# Side-chain choices in a minibinder for an ArnR1-like protein

Our target was an ArnR1-like winged helix-turn-helix domain-containing protein from Spirosoma, or possibly one domain of it.

Target sequence: MIITFAQYSILMATQRCATFSQVEQQTSFDRMMIDYYIMGLLNIGLLKASDENANETTCYELTDLGENYIDDYERANPDLIIKRFVS

The site combined helices and loops, and we began with a 92-residue minibinder that faced it mainly through its second and third helices.

Starting binder: SKVEELVEEIDRKIEESIKLAEEIKELSGSSDTKDIVDAQAEETEEFVEDVLALPLSDEERIKDFKSVSALLQALIDQLKRRLEDLEREAAQ

Backbone model:
Amino acid sequence: MIITFAQYSILMATQRCATFSQVEQQTSFDRMMIDYYIMGLLNIGLLKASDENANETTCYELTDLGENYIDDYERANPDLIIKRFVS
Amino acid sequence: SKVEELVEEIDRKIEESIKLAEEIKELSGSSDTKDIVDAQAEETEEFVEDVLALPLSDEERIKDFKSVSALLQALIDQLKRRLEDLEREAAQ
Repeated sequence: MIITFAQYSILMATQRCATFSQVEQQTSFDRMMIDYYIMGLLNIGLLKASDENANETTCYELTDLGENYIDDYERANPDLIIKRFVS
Repeated sequence: SKVEELVEEIDRKIEESIKLAEEIKELSGSSDTKDIVDAQAEETEEFVEDVLALPLSDEERIKDFKSVSALLQALIDQLKRRLEDLEREAAQ
């Protein structure tokens, strides 16, 4: 299975636990588009949702499978990559 | 309508990305880029259909379709840079 350019973009924004707003900021996608892709990625197991205890804000982060799919994408397409997130 | 104009714009960008990916396949000998572009095109067509099927206002649809168009433009720009690099190397 391969991931799309849009799916890859969302996965790259969630290499660290990222809230919906942080994904919106990193990708510049609108809210409905982000929701569409996040739901799909959760359903196929490339992302997982977690809650921050202090803020009760859901954040999304890669599963092990999601990390493997990013690695495969970048290995096959070295010229279609997004620079890795650095905090 | 503006919604129809954006759908046509999205369709044109899908076609352009596919054309660029085919040229990259011919020069590089690899279908990896074309496989990703084809998957993105199929997913984008599904997204457009889903947005049109939802009970949204035209303003909400315009926002969604502008975002998709920008995503496709970013993909096209990366494909163009890749193709230019391949053409430069073939000319050496």

The target offered hydrophobic side chains such as F5, M33 and L80, polar groups on T4, Y37 and N77, and negative charges at D30 and D79. All structures and effects on binding were computed, and none was checked by experiment.

## D32->N

The first mutant, D32->N, performed about as well as the starting design in silico. In binder helix 2, asparagine kept aspartate's contact with target A76 and donated a hydrogen bond to its backbone, while binder L54 lost contact with target M32. The extra bond brought no clear benefit, so D32 stayed.

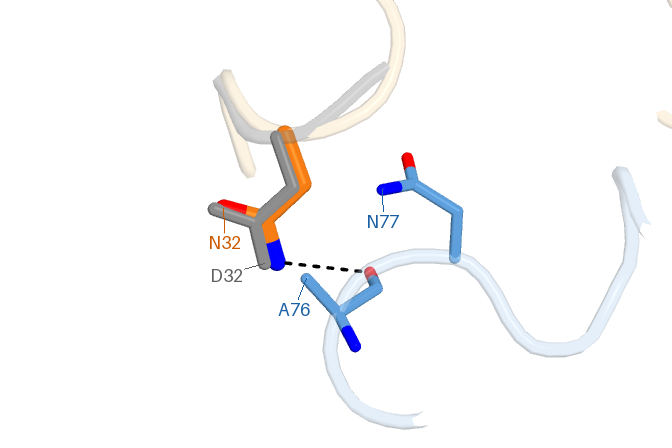
D32->N beside target A76 and N77, with the old side chain gray, the new one orange and target residues blue. In every panel, a dashed line is a polar contact in that particular model; the text follows the consensus of the predictions, so the two can differ.

## Q40->E, L71->V and Q78->I

Together, Q40->E, L71->V and Q78->I underperformed the starting design in silico. Binder Q40 had hydrogen-bonded to the backbone of target F5 and A6. From helix 3, L71 had nestled among target F5, A6, F29 and M33, and Q78 had touched target F5 and L80. The mutant could not be placed reliably. Valine may have underfilled leucine's space, but its effect was not isolated.

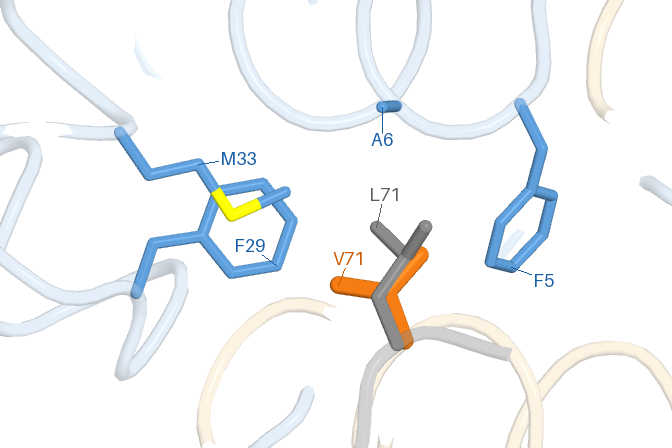
L71->V among target F5, A6, F29 and M33.

## Q40->I, E43->L and V51->L

The helix 2 mutations Q40->I, E43->L and V51->L underperformed by a wide margin in silico. Binder Q40 had bonded to the target backbone and E43 to target T4, whereas V51 had only grazed target M32. No dependable model emerged. Removing hydrogen-bonding side chains was a plausible cause, though I cannot apportion the loss.

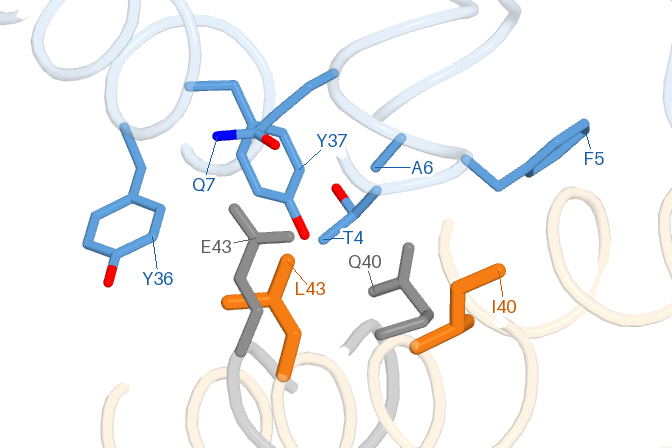
E43->L and Q40->I with target T4, F5, A6, Q7, Y36 and Y37.

## D50->R

With D50->R, performance in silico was essentially unchanged. The helix 2 aspartate had hydrogen-bonded to target Y36, which arginine scarcely reached, and binder T33 lost its packing against target L80. Neither interaction appeared essential, and the starting design remained the best so far.

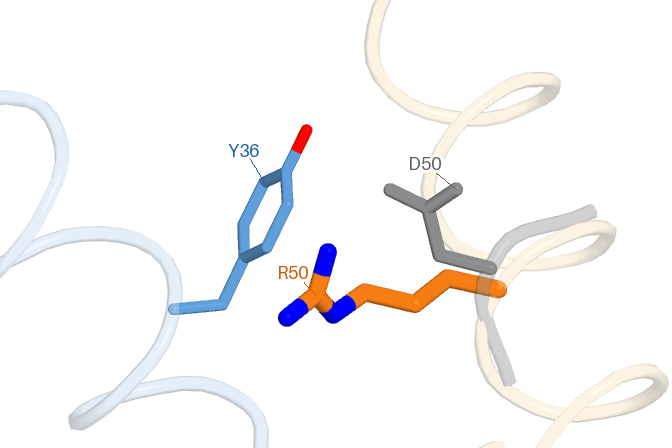
D50->R beside target Y36.

## I36->M

The I36->M mutant greatly outperformed the starting design in silico and became the best design so far. Isoleucine, in helix 2, had rested against target Y73 and N77; methionine kept Y73 and reached target T4 and F5. Binder Q40 also gained a hydrogen bond to target T4, and binder A74 met target F5, although T33 lost its backbone hydrogen bond with target N77. A longer, flexible, unbranched side chain probably fitted this aromatic surface better.

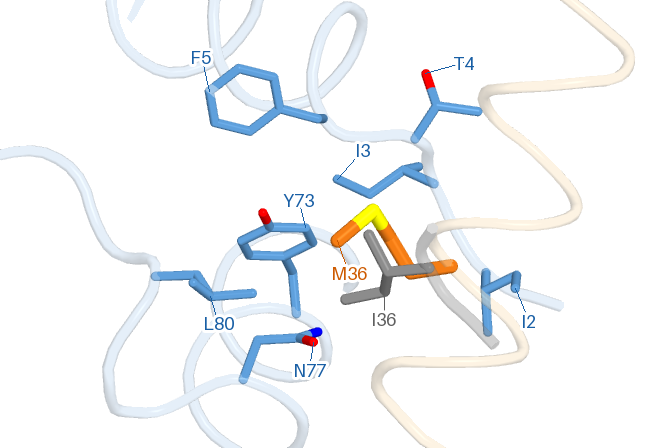
I36->M amid target residues including T4, F5, Y73 and N77.

## D85->K

Added to the M36 design, D85->K outperformed it in silico and was carried forward too. The helix 3 aspartate had sat near another negative charge, target D79, and lysine formed a salt bridge there. Turning repulsion into attraction was the likely benefit.

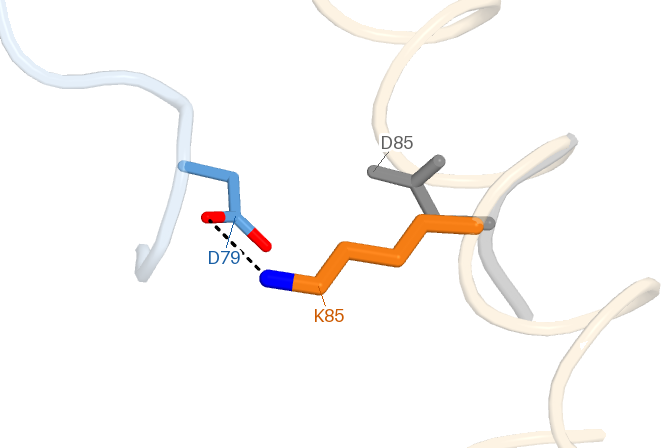
D85->K beside target D79.

## L75->R

In silico, L75->R severely underperformed the best design so far. This helix 3 leucine had lain against target F5, and the mutant had no trustworthy bound arrangement. Burying a charge in those hydrophobic surroundings was presumably costly.

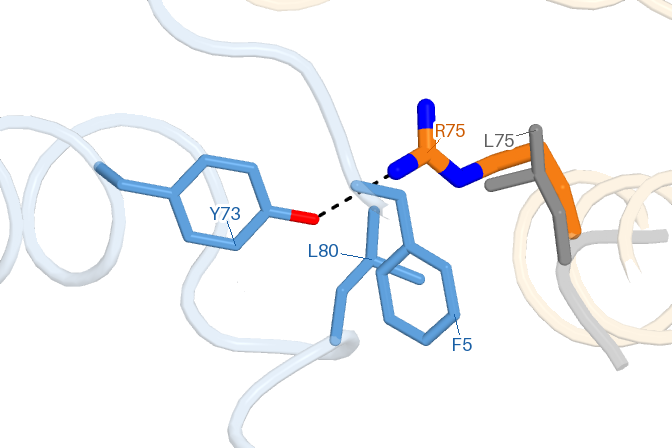
L75->R with target F5, Y73 and L80.

## L79->F

One helical turn along, L79->F underperformed heavily in silico. Both side chains contacted target L80, which binder L75 now touched as well. However, binder A74 and Q78 lost target F5, and Q40 lost its hydrogen bond to target T4. The bulkier ring may have nudged the interface out of alignment.

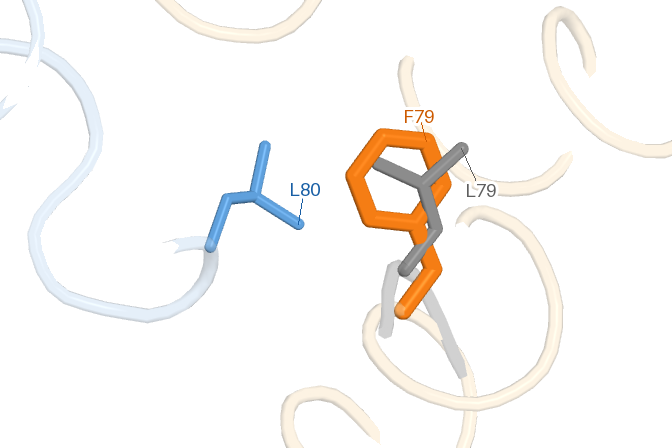
L79->F beside target L80.

## E43->R, L71->Y and R82->V

Combining E43->R, L71->Y and R82->V gave a mutant that greatly underperformed in silico. Binder E43 had hydrogen-bonded to target T4 and Y37, which arginine merely brushed. Tyrosine kept most of L71's partners but lost target F5. Valine touched target D79 and L80 but could not replace R82's salt bridge to D79. Any of these losses could have contributed.

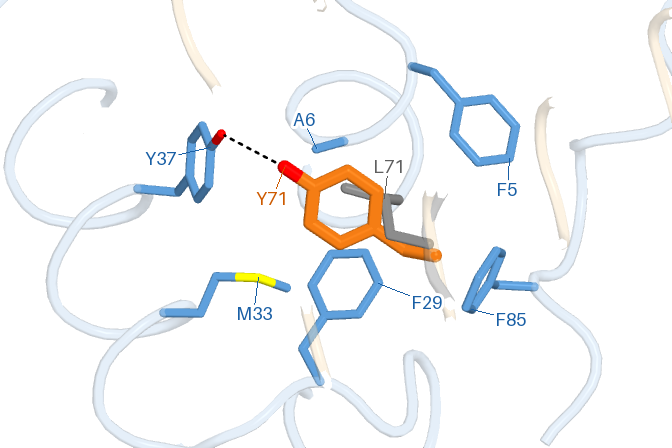
L71->Y among target F5, A6, F29, M33, Y37 and F85.

## A74->D

The A74->D mutant roughly matched the best design so far in silico and was not kept. Alanine and aspartate both touched target F5 from helix 3. Perhaps this position lay near enough to the rim for a charge to stay hydrated.

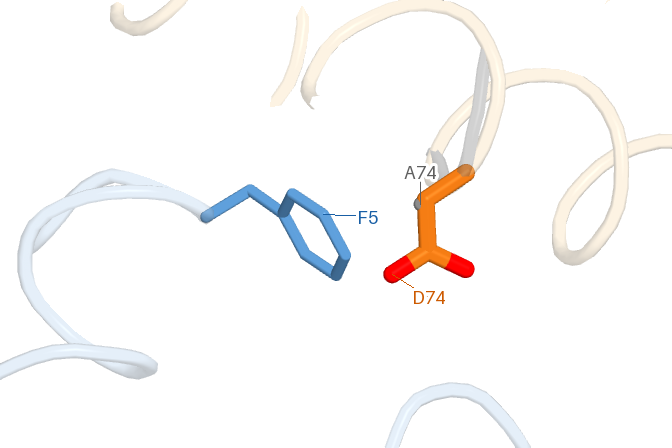
A74->D beside target F5.

## D32->W, T33->Q and L75->Y

With D32->W, T33->Q and L75->Y, the binder underperformed sharply in silico. Tryptophan kept target A76 and added I2, glutamine gave up threonine's hydrogen bond to target N77, and tyrosine still met target F5. Meanwhile, binder M36 lost target T4 and F5, and Q40 lost its bond to T4. Collectively, the larger side chains may have displaced helix 2.

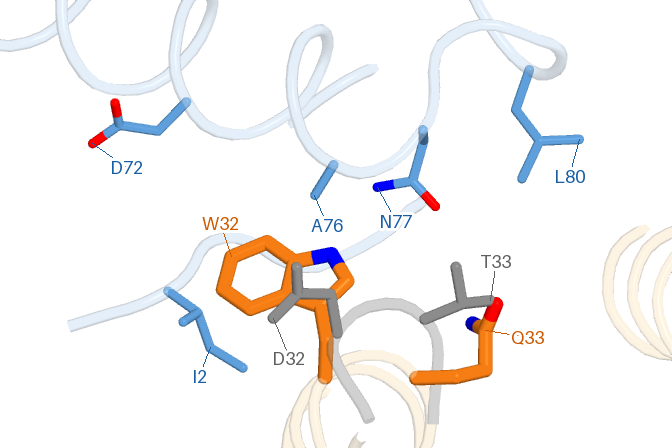
D32->W and T33->Q with target I2, D72, A76, N77 and L80.

## Q40->E, S67->G and Q78->K

The combination of Q40->E, S67->G and Q78->K came out about level in silico and was not adopted. Glutamate retained the modeled bonds to the backbone of target F5 and A6 but lost the one to T4. In helix 3, glycine exchanged serine's bond to the target D30 backbone for a backbone bond with target S28. Lysine kept target F5 and L80 and added a hydrogen bond to the backbone of target I81. Gains and losses may have canceled.

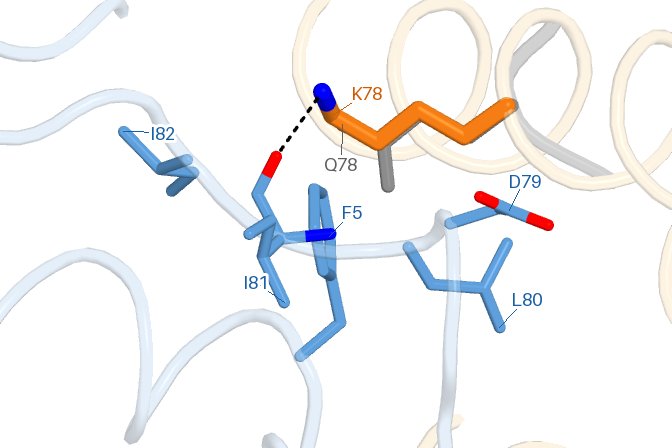
Q78->K with target F5, D79, L80, I81 and I82.

## F47->I, D64->N and Q78->K

The mutant carrying F47->I, D64->N and Q78->K outperformed the best design so far in silico, and all three mutations were kept. In helix 2, phenylalanine had touched target M32, M33 and Y36, whereas isoleucine met Y36 and Y37. In helix 3, asparagine replaced a negative charge near target D30 with a hydrogen bond to it. Lysine again bonded to the target I81 backbone. Relieving repulsion plausibly helped, but the credit belonged to the set.

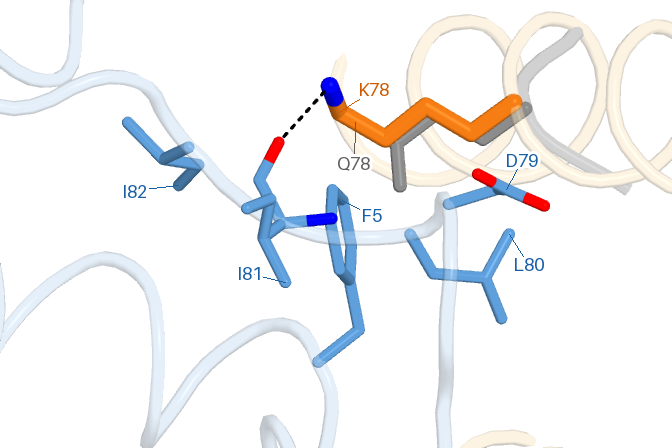
Q78->K near target F5, L80 and I81.

## E43->M

On its own, E43->M strongly underperformed that updated design in silico. Methionine still contacted target T4 and Y37, and added Q7, but glutamate's hydrogen bonds disappeared. Binder N64 also lost contact with target M32. This suggested that the hydroxyls of target T4 and Y37 needed a good hydrogen-bond acceptor, for which packing was no substitute.

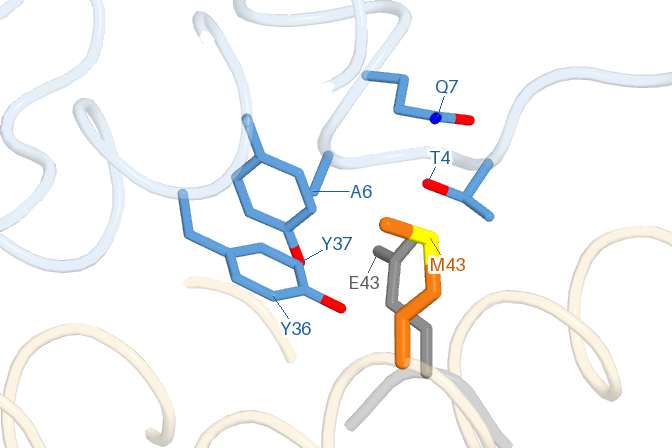
E43->M with target T4, A6, Q7, Y36 and Y37.

## M36->E

The M36->E mutant underperformed in silico. Glutamate stayed against target T4 and Y73 and hydrogen-bonded to Y73 and the F5 backbone, but lost methionine's packing against F5. Binder D32 also parted from target A76, and T33 from target N77 and L80. The new bonds probably did not repay these losses and the cost of stripping water from a charge.

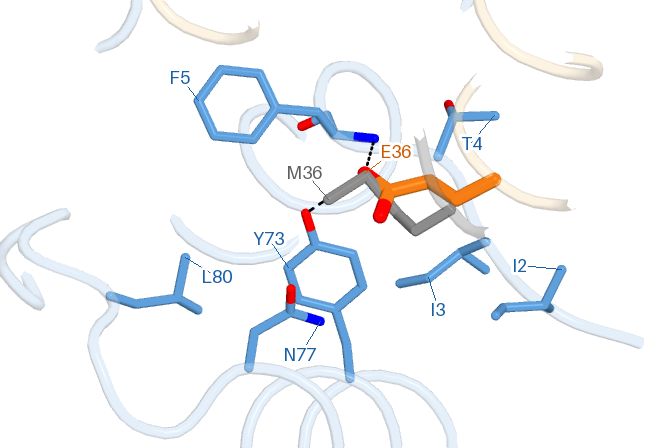
M36->E amid target residues including T4, F5, Y73 and N77.

## T33->E, E43->K and K78->S

In silico, T33->E, E43->K and K78->S together underperformed by a large margin. The replaced binder residues had hydrogen-bonded to the target: T33 to N77, E43 to T4 and Y37, and K78 to the I81 backbone. Without a reliable model, the new contacts were unknown. Losing the acceptor at binder position 43 fitted the earlier results, but the other mutations could also have mattered.

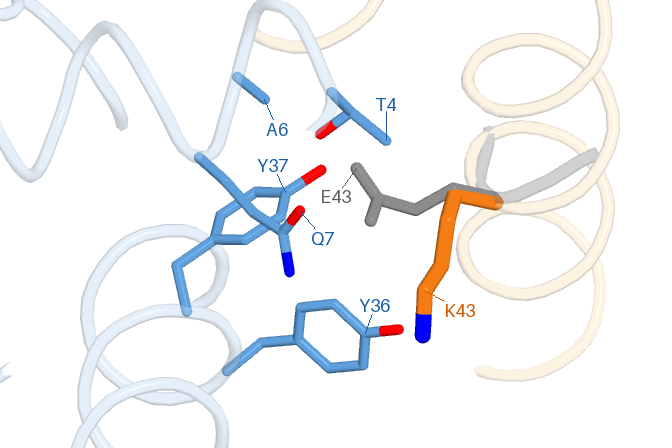
E43->K, with the mutant laid onto the earlier design's pose, near target T4, A6, Q7, Y36 and Y37.

## I36->M, F47->I, D64->N, Q78->K and D85->K

The best design overall carried these five mutations. It far outperformed the starting design in silico, and its interface was predicted with confidence.

Final binder: SKVEELVEEIDRKIEESIKLAEEIKELSGSSDTKDMVDAQAEETEEIVEDVLALPLSDEERIKNFKSVSALLQALIDKLKRRLEKLEREAAQ

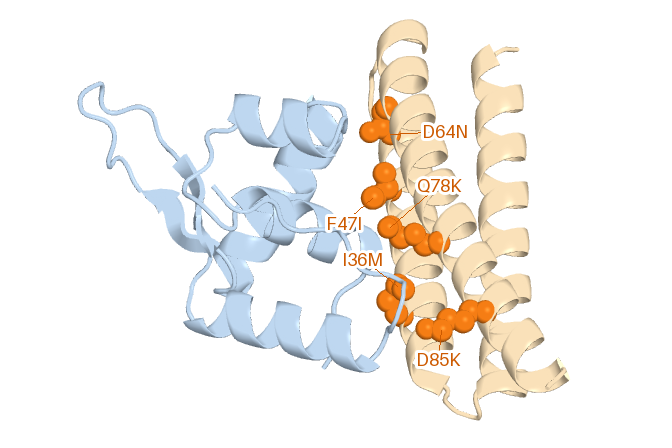
The final complex, with the target pale blue, the binder pale orange and side chains that differ from the start as orange spheres.

So what did this target want from a binder? Around target F5, the predictions favored well-fitted hydrophobic side chains: methionine at binder position 36 and leucines at 71 and 75, with another leucine at 79 against target L80. Beside them, they favored hydrogen bonding, with binder E43 accepting from target T4 and Y37, and Q40 engaging the target backbone, although glutamate at 40 was tolerated in one combination.

Near the target's acidic residues, the predictions preferred positive or neutral partners: binder K85 and R82 opposite target D79, and N64 opposite target D30, the last supported only together with binder I47 and K78. They argued against charge at binder positions 36 and 75, an aromatic ring at 79, and hydrophobic or positive replacements at 43.